# Antibody substitutions at the surface of a heavy-metal-associated domain

The target is a heavy-metal-associated domain-containing protein from Betaproteobacteria.

Target sequence: MSAAEFTVQDMTCGHCVATITEAVKSVDPEGRCEIDLAAKRVRVETALSAERIASAITRAGFTPTPVGPA

Starting antibody Fv, numbered sequentially along each chain: VH: EVQLQQSGPGLVKPSQTLSLTCAISGDSIDSDRRIWNWIRQSPSRGLEWLGRTVVEYITHNDYAVSVKSRITINPDTSKNQFSLQLNSVTPEDTAVYYCARTNIAIRRYNYSRFFDVWGQGTMVTVSS VL: QAVVTQPASVSGSPGQSITISCTGTSSDIGSYTSVSWYQQHPGKAPKLIIYENSIRPSGISYRFSGSKSGNTASLTISGLQAEDEANYYCSSVGRVVSFGGGTKVTVL

Co-folded model of the target and the binder:
């Protein structure tokens, strides 16, 4: 289990938090999301790759940018 | 080689349900980085996105506000296809309906979404 | 829904260059969204010609180029040919999917 972290600048409201959380859960039901709306940050503890998590967030209509190594 | 083949009736009476199906070949409906859409086109409104389905462990749908109360998109992974149902249609729903695949280009610092494959289109007329 | 504005028509002579604009708000066409362009000949489905603001898919002529600055995306067709006569649509795909109203290109 590792962590993937993203900046999501287009995450602008509380509904965005719920939508991103649901998108992550849709690919990894065991994934744990920590979302900081003010900092525009999403951190996911997951067994999936950072790229797979980024794809899920992107398919939900957001633009994730990785923070640090994938 | 990826193809979207549409099917469904071209004439629907007012107040009835419009139903269309999009069959996918050369790709899988549950492929990573894919989104499956319905889009319609009329002379008065141009291209209009209706909604999308993202097929994962839990399926996610998004619908345009203008049709949200009347639309359902259903993926069927066993048949590798997805459907459109639009309830309570009026003549204002007359349009050419397209299914389309959204592909995602993921680069280190650049993500994009674009409609790279389209179905052939189905002309649907809503008339008495 | 967001409104994305394109000119209704643009014309040019064979061999010339033309540019089609696509303007929206920051929520439609802004720093964090990318624009794609579609060509549609009469009776046909749209065809992708530019994605990620400026990238041509395989098989699309180098005569097509795209750019984005601020809230405006541009499609340029150089060396205009008769086959380029079609409708052209811009789009962005985010939480809200926006299409421009389309631009009819006429080759004189």
């Amino acid at each position: 289990m590792s962590a993937a972290e993203f900046t999501v600048q287009d995450m602008t409201c509380g509904h965005c938090v719920a939508t991103i959380t649901e998108a992550v859960k849709s690919v990894d039901p065991e994934g744990r999301c920590e979302i900081d709306l003010a900092a525009k940050r999403v951190r996911v503890e997951t067994a999936l790759s950072a790229e797979r998590i980024a794809s899920a967030i992107t398919r939900a209509g957001f633009t994730p940018t990785p923070v640090g190594p994938a | 080689e990826v193809q979207l083949q549409q099917s469904g009736p071209g004439l629907v009476k007012p107040s009835q349900t419009l139903s269309l199906t999009c069959a996918i070949s050369g790709d899988s409906i549950d492929s990573d980085r894919r989104i499956w859409n319905w889009i319609r086109q009329s002379p008065s409104r141009g291209l209009e996105w209706l909604g999308r389905t993202v097929v994962e462990y839990i399926t996610h749908n998004d619908y345009a506000v203008s049709v949200k109360s009347r639309i359902t998109i259903n993926p069927d992974t066993s048949k590798n296809q997805f459907s459109l149902q639009l309830n309570s249609v009026t003549p204002e729903d007359t349009a050419v309906y397209y299914c389309a695949r959204t592909n995602i280009a993921i680069r280190r610092y650049n993500y994009s979404r674009f409609f790279d494959v389209w179905g052939q289109g189905t002309m649907v007329t809503v008339s008495s | 829904q967001a409104v994305v504005t394109q000119p209704a028509s643009v014309s040019g002579s064979p061999g010339q260059s033309i540019t089609i604009s696509c303007t929206g708000t920051s929520s439609d066409i802004g720093s964090y969204t990318s624009v794609s362009w579609y060509q549609q000949h009469p009776g046909k489905a749209p065809k992708l010609i530019i994605y990620e603001n400026s990238i041509r898919p395989s098989g699309i002529s180098y005569r097509f180029s795209g750019s984005k600055s601020g809230n405006t995306a541009s499609l340029t067709i150089s060396g205009l040919q008769a086959e380029d006569e079609a409708n052209y649509y811009c789009s962005s795909v985010g939480r809200v999917v926006s299409f421009g109203g389309g631009t009819k290109v006429t080759v004189l």

All structures and effects described here come from computation, with nothing measured in a laboratory.

## The binding loops along the target's helices

In the first round, on the matter of glutamate in place of heavy-chain Asp32, predicted binding suffers. This CDR-H1 aspartate forms a salt bridge with target Arg52 and a hydrogen bond to target Ser55. Glutamate keeps the charge, yet the variant cannot be placed reliably, which suggests that length matters too. The starting design remains the parent, the best design so far and the base for the next round.

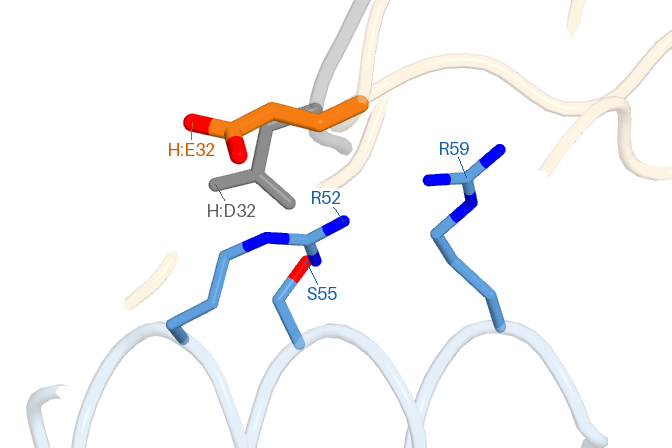
Glutamate (orange) in place of heavy-chain Asp32 (gray), with target Arg52, Ser55 and Arg59 (blue). Only one of the repeated predictions is pictured each time, with dashes for its possible hydrogen bonds; the description keeps to bonds found in a majority of the models.

The effect of asparagine in place of heavy-chain Ser31, leucine in place of heavy-chain Arg34 and lysine in place of light-chain Arg95, judged against the parent, is a predicted reduction in binding. Both heavy-chain residues make backbone hydrogen bonds to target Arg59, while Arg95 hydrogen-bonds to the backbone of target Ala60 and Gly61. Lysine offers fewer hydrogen-bond donors than arginine, but the variant's pose is uncertain and no one substitution can be blamed.

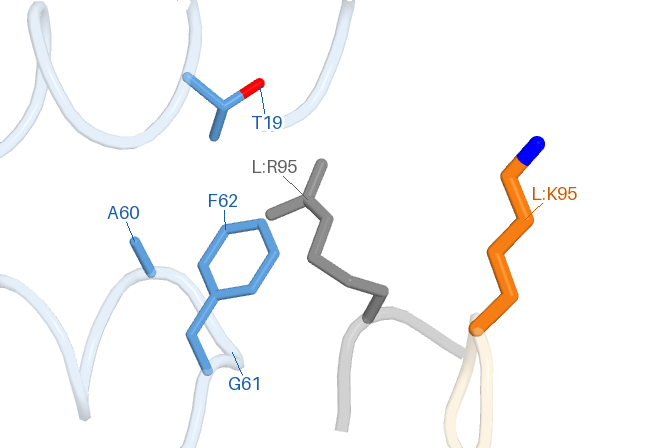
Lysine in place of light-chain Arg95, overlaid on the parent's pose, near target Ala60, Gly61 and Phe62.

With asparagine in place of Glu56, leucine in place of Ile58 and asparagine in place of Arg113, all heavy-chain, predicted binding goes down. Glu56 forms salt bridges with target Arg52 and Arg59, Ile58 rests against target Ser26, and Arg113 hydrogen-bonds to the backbone of target Thr58 and Phe62. The set removes charges from both CDR-H2 and CDR-H3, and no dependable pose emerges to show which matters.

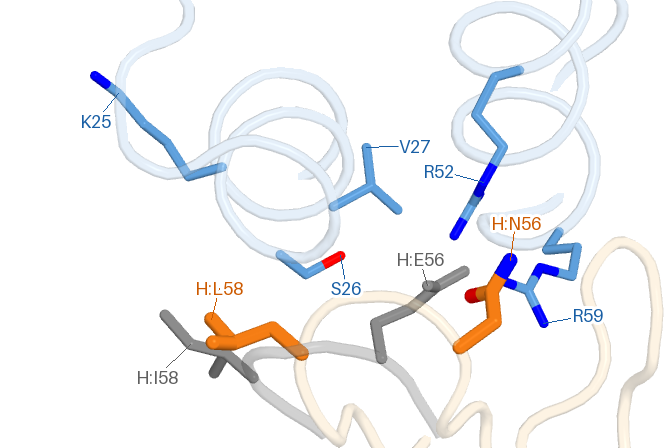
Asparagine in place of heavy-chain Glu56 and leucine in place of heavy-chain Ile58, overlaid on the parent's pose, near target Ser26, Arg52 and Arg59.

As for aspartate in place of Ile58, asparagine in place of Tyr111 and threonine in place of Arg113, all heavy-chain, predicted binding suffers. In the parent, Tyr111 covers target Ala54, Thr58 and Pro64. Small polar residues probably replace neither this packing nor the reach of Arg113, although the variant's placement is too doubtful to confirm it.

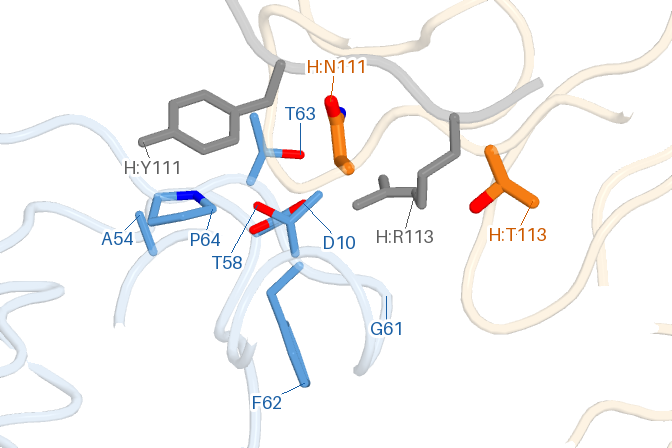
Asparagine in place of heavy-chain Tyr111 and threonine in place of heavy-chain Arg113, overlaid on the parent's pose, near target Thr58, Phe62 and Pro64.

## CDR-H3, CDR-H1 and the target's helix-to-loop junction

The effect of lysine in place of Arg108, valine in place of Tyr109 and valine in place of Tyr111, all heavy-chain, is a predicted improvement. Positions 108 and 109 only graze the target's loop, before and after. Val111 sits against target Thr58 and Thr63, and heavy-chain Ile104 gains contact with target Ser55, although light-chain Tyr32 loses a backbone hydrogen bond to target Thr63. Smaller side chains may let CDR-H3 settle better, but the credit belongs to the set. This design becomes the parent.

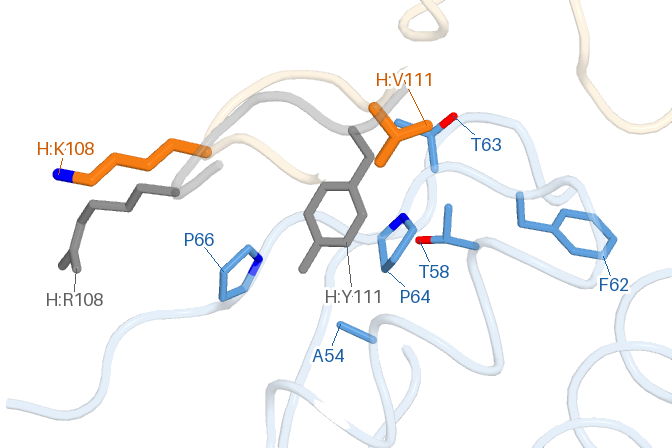
Valine in place of heavy-chain Tyr111 and lysine in place of heavy-chain Arg108, near target Thr58, Thr63, Pro64 and Pro66.

When glutamate in place of heavy-chain Asp32 is tried on this parent, predicted binding goes down. Either residue makes the salt bridge to target Arg52 and backbone hydrogen bonds to target Ser55 and Arg59, so the contacts do not explain the loss. The longer, more flexible side chain may simply cost more to hold still.

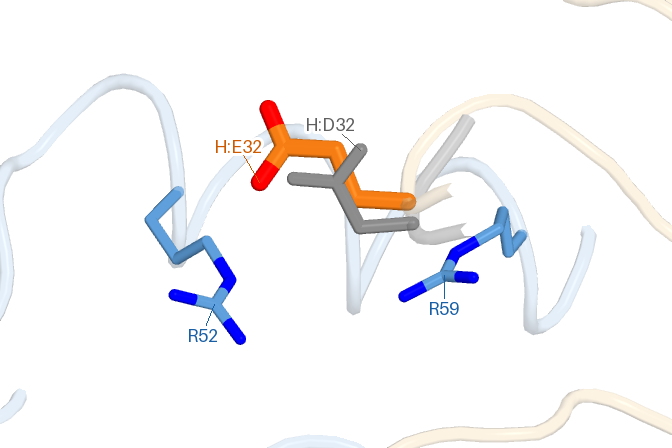
Glutamate in place of heavy-chain Asp32, near target Arg52 and Arg59.

On the matter of threonine in place of heavy-chain Arg113, predicted binding suffers badly. The arginine lies against target Gly61 and hydrogen-bonds to the backbone of target Thr58 and Phe62, where a helix gives way to a loop. Exposed carbonyls at a helix end suit a positive hydrogen-bond donor. Threonine is neutral and probably too short, and this substitution alone leaves the pose unresolved.

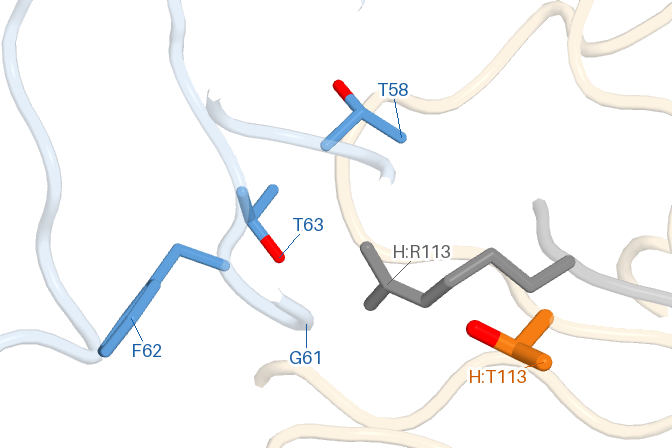
Threonine in place of heavy-chain Arg113, overlaid on the parent's pose, near target Thr58, Gly61, Phe62 and Thr63.

The effect of leucine in place of heavy-chain Asn103 is a large predicted reduction. Asn103 has no consistent contact with the target, so the interface offers no explanation for the variant's uncertain placement. The asparagine may support the shape of CDR-H3 through polar interactions that leucine cannot make.

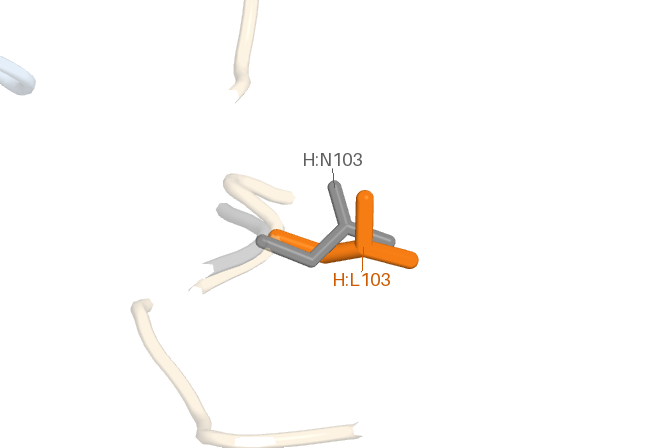
Leucine in place of heavy-chain Asn103, with no target residue close enough to draw.

## The heavy-chain loops around target Thr58 and Arg59

With alanine in place of Val54, isoleucine in place of His60 and serine in place of Lys108, all heavy-chain, predicted binding goes down. Ile60 meets target Ala60, and heavy-chain Tyr57 gains a hydrogen bond to target Arg52, while position 108 stays peripheral. However, Ala54 only brushes target Arg59, which valine pressed against, and heavy-chain Ile35 also loses its packing there. Thinner cover over that arginine may outweigh the gains. The parent is kept.

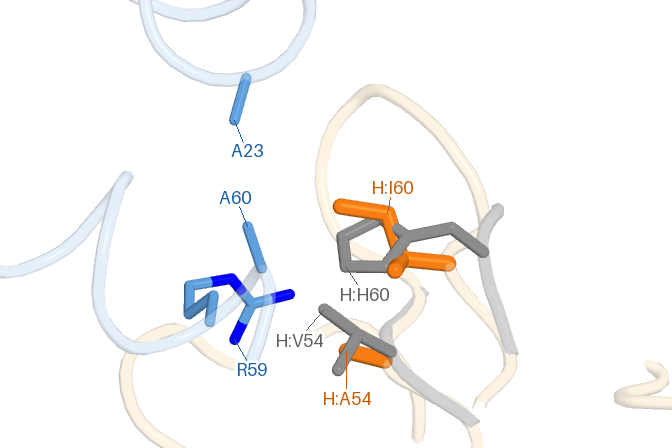
Isoleucine in place of heavy-chain His60 and alanine in place of heavy-chain Val54, with the parent overlaid on the new pose, near target Ala23, Arg59 and Ala60.

As for asparagine in place of heavy-chain Arg113, predicted binding suffers heavily, and the antibody has no trustworthy placement. Asparagine can donate hydrogen bonds but lacks the charge and length that arginine brings to the backbone of target Thr58 and Phe62. Taken with the threonine result, this suggests that polarity alone is not enough.

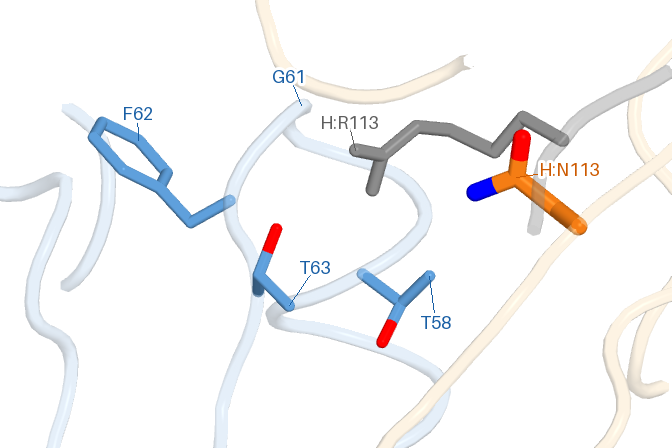
Asparagine in place of heavy-chain Arg113, near target Thr58, Gly61, Phe62 and Thr63.

The effect of asparagine in place of Arg33, alanine in place of Val54 and alanine in place of Glu56, all heavy-chain, is a large predicted improvement. The pose shifts. Asn33 hydrogen-bonds to target Ser55, which Arg33 only skimmed. Both alanines nestle against target Arg59, and heavy-chain Tyr57 gains packing with target Ser26 and Arg59 and a hydrogen bond to target Arg52.

The salt bridges of Glu56 disappear, as does the one between heavy-chain Asp32 and target Arg52. Exposed salt bridges compete with water, so a closer fit around the stem of target Arg59 may be worth more. Ala54 also appeared in a losing set, which cautions against crediting it alone. All three substitutions pass into the new parent.

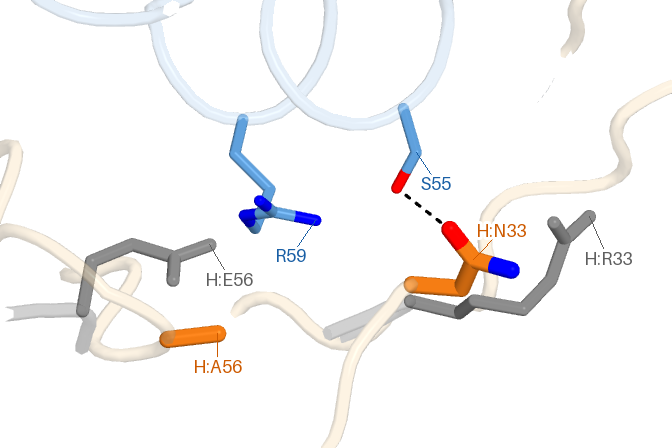
Alanine in place of heavy-chain Glu56 and asparagine in place of heavy-chain Arg33, with the parent overlaid on the new pose, near target Ser55 and Arg59.

## The target's loops and the adjoining helix

With glutamate in place of heavy-chain Ala56, leucine in place of heavy-chain Val111 and serine in place of light-chain Tyr32, predicted binding drops steeply. In the parent, these residues lie against target Arg59, target Pro64, and target Gln9 and Thr63, respectively. The set enlarges the heavy-chain side chains and removes a light-chain ring. Crowding or lost packing could be responsible, but the pose is too uncertain to tell.

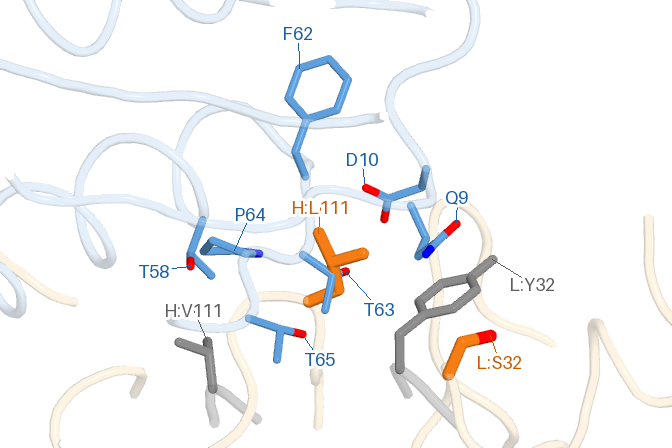
Leucine in place of heavy-chain Val111 and serine in place of light-chain Tyr32, overlaid on the parent's pose, near target Gln9, Thr63 and Pro64.

On the matter of aspartate in place of heavy-chain Asn110, serine in place of heavy-chain Arg113 and phenylalanine in place of light-chain Tyr32, predicted binding suffers greatly. Asn110 is only marginally in touch with target Pro66, and phenylalanine preserves the ring at light-chain position 32. Arg113, which now also hydrogen-bonds to target Thr63, is the likeliest source of the loss given the earlier single substitutions. The variant yields no reliable pose to check this.

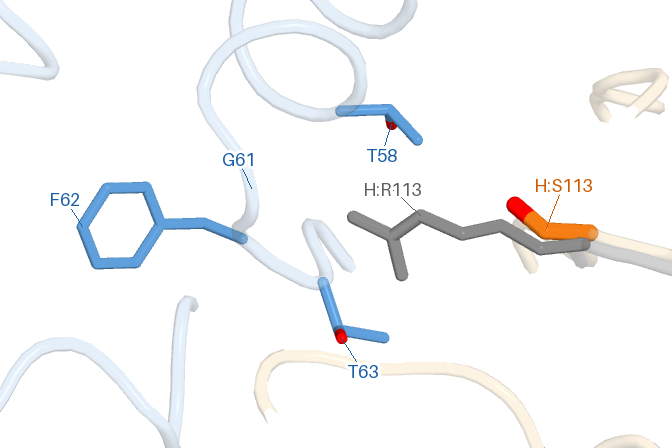
Serine in place of heavy-chain Arg113, near target Thr58, Gly61, Phe62 and Thr63.

The effect of serine in place of heavy-chain Lys108, judged against the parent, is a predicted improvement. Lysine grazes target Pro66, whereas serine grazes target Glu51, and neighboring heavy-chain Val109 now settles onto target Pro66. Some contacts vanish, including the hydrogen bonds from heavy-chain Arg113 to the backbone of target Thr58 and from light-chain Arg95 to the backbone of target Asp10. The contacts thus explain the gain only partly, though a short side chain may free the loop to adjust. Serine, earlier part of a losing set, is carried forward.

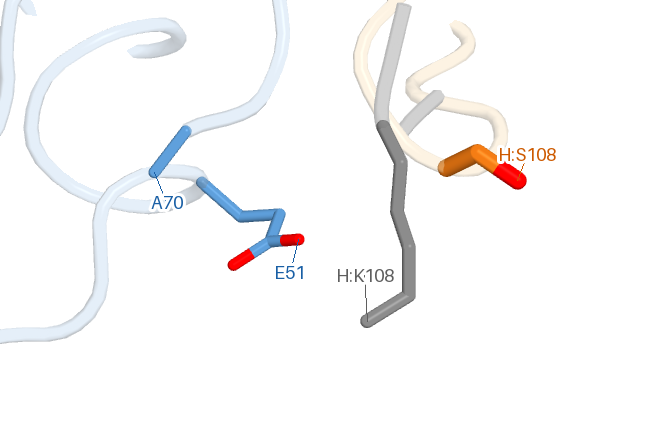
Serine in place of heavy-chain Lys108, near target Glu51 and Ala70.

With asparagine in place of heavy-chain Ala56, predicted binding goes down sharply. Asparagine still contacts target Arg59, but that arginine loses its packing with heavy-chain Tyr57 and its hydrogen bond with the backbone of heavy-chain Asp32. The larger, polar side chain seems to disturb its neighbors' fit, consistent with alanine being preferred to glutamate as well.

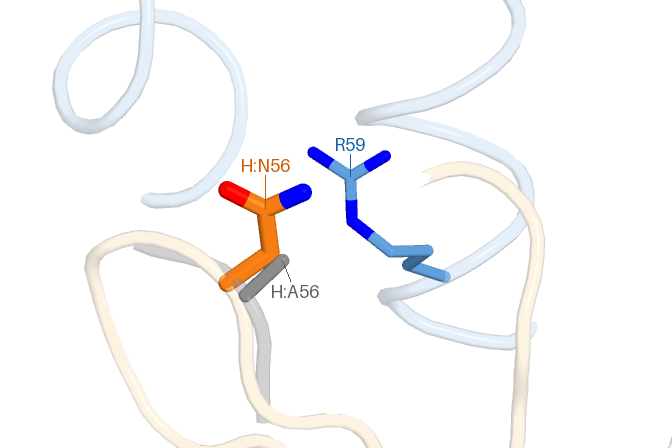
Asparagine in place of heavy-chain Ala56, beside target Arg59.

## The heavy-chain and light-chain edges of the site

As for asparagine in place of heavy-chain Asp32, methionine in place of heavy-chain Ile58 and isoleucine in place of light-chain Arg95, predicted binding suffers severely. In the parent, Asp32 makes a backbone hydrogen bond to target Arg59, Ile58 leans on target Glu22 and Ser26, and Arg95 lies along target Asp10 and Phe62. Removing charges near oppositely charged target residues may hurt, but the pose is undetermined and the effects cannot be separated.

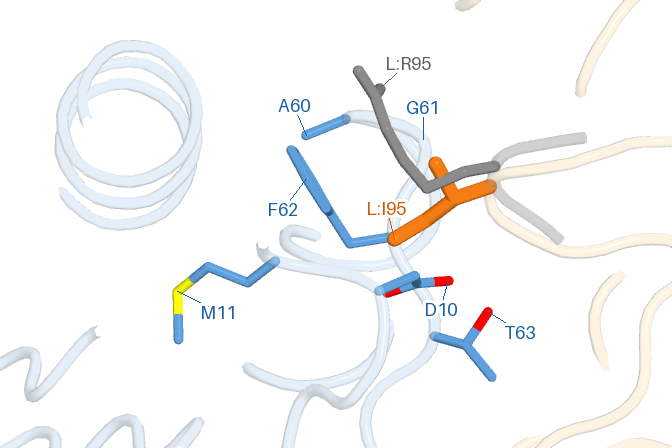
Isoleucine in place of light-chain Arg95, overlaid on the parent's pose, near target Asp10, Gly61 and Phe62.

The effect of tyrosine in place of heavy-chain Ala54, asparagine in place of light-chain Tyr32 and glutamate in place of light-chain Gly94 is a large predicted reduction. A ring may crowd target Arg59 where alanine fits, and asparagine offers less surface to target Gln9 and Thr63. Glutamate also adds negative charge where glycine skirts target Asp10. Without a credible pose, each explanation remains a possibility.

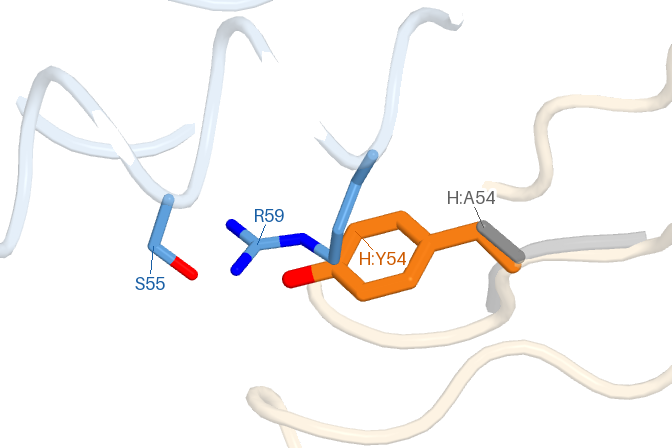
Tyrosine in place of heavy-chain Ala54, overlaid on the parent's pose, near target Ser55 and Arg59.

With alanine in place of Ile35, serine in place of Val109 and aspartate in place of Val111, all heavy-chain, predicted binding falls a long way. Ile35 has only slight contact with target Thr58 and Arg59, but Val109 rests on target Pro66 and Val111 on target Thr58 and Pro64. Polar replacements probably suit these nonpolar surfaces poorly, though the variant cannot be placed with confidence. The parent stands.

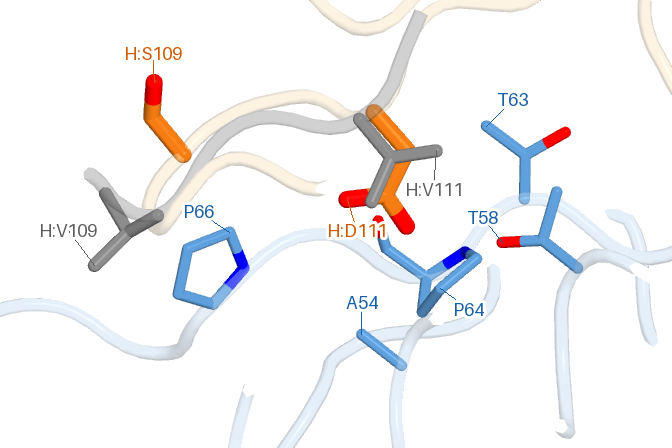
Aspartate in place of heavy-chain Val111 and serine in place of heavy-chain Val109, overlaid on the parent's pose, near target Thr58, Pro64 and Pro66.

## The whole interface

The best design carries heavy-chain Asn33, Ala54, Ala56, Ser108, Val109 and Val111, with the light chain unchanged. It is predicted to bind far better than the starting design, and its modelled interface is confident.

Final sequence: VH: EVQLQQSGPGLVKPSQTLSLTCAISGDSIDSDNRIWNWIRQSPSRGLEWLGRTAVAYITHNDYAVSVKSRITINPDTSKNQFSLQLNSVTPEDTAVYYCARTNIAIRSVNVSRFFDVWGQGTMVTVSS VL: QAVVTQPASVSGSPGQSITISCTGTSSDIGSYTSVSWYQQHPGKAPKLIIYENSIRPSGISYRFSGSKSGNTASLTISGLQAEDEANYYCSSVGRVVSFGGGTKVTVL

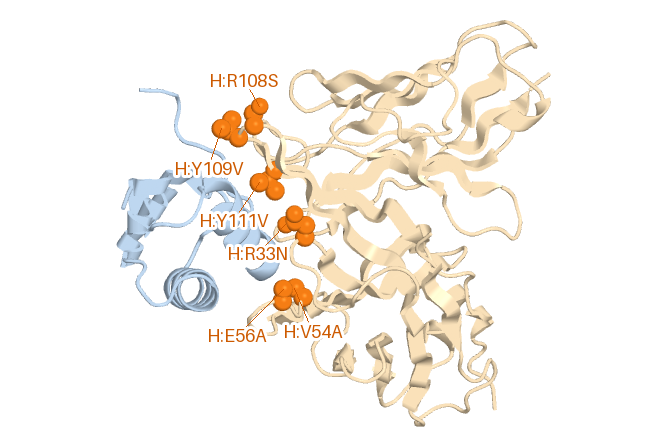
The final complex, with the target pale blue, the antibody pale orange and the side chains that differ from the start as orange spheres.

The predictions favor a close fit around target Arg59, with small residues at heavy-chain positions 54 and 56 and heavy-chain Tyr57 alongside. They also favor the combination that includes a neutral hydrogen-bond partner for target Ser55 at heavy-chain position 33. At the helix end, they call for the reach and charge of heavy-chain Arg113, which binds the backbone of target Phe62 and also contacts target Thr58 and Thr63.

Compact nonpolar residues at heavy-chain positions 109 and 111 appear to suit target Pro66, Pro64 and Thr58, with serine preferred to lysine at position 108. Light-chain Tyr32 and Arg95 cover the target's loops and are worth keeping, though they were only ever changed in combination.

The clearest things to avoid are short polar replacements for heavy-chain Arg113, asparagine at heavy-chain position 56, glutamate in place of heavy-chain Asp32 and leucine in place of heavy-chain Asn103. Overall, the predictions favor snug packing and well-placed hydrogen bonds, even at the cost of salt bridges.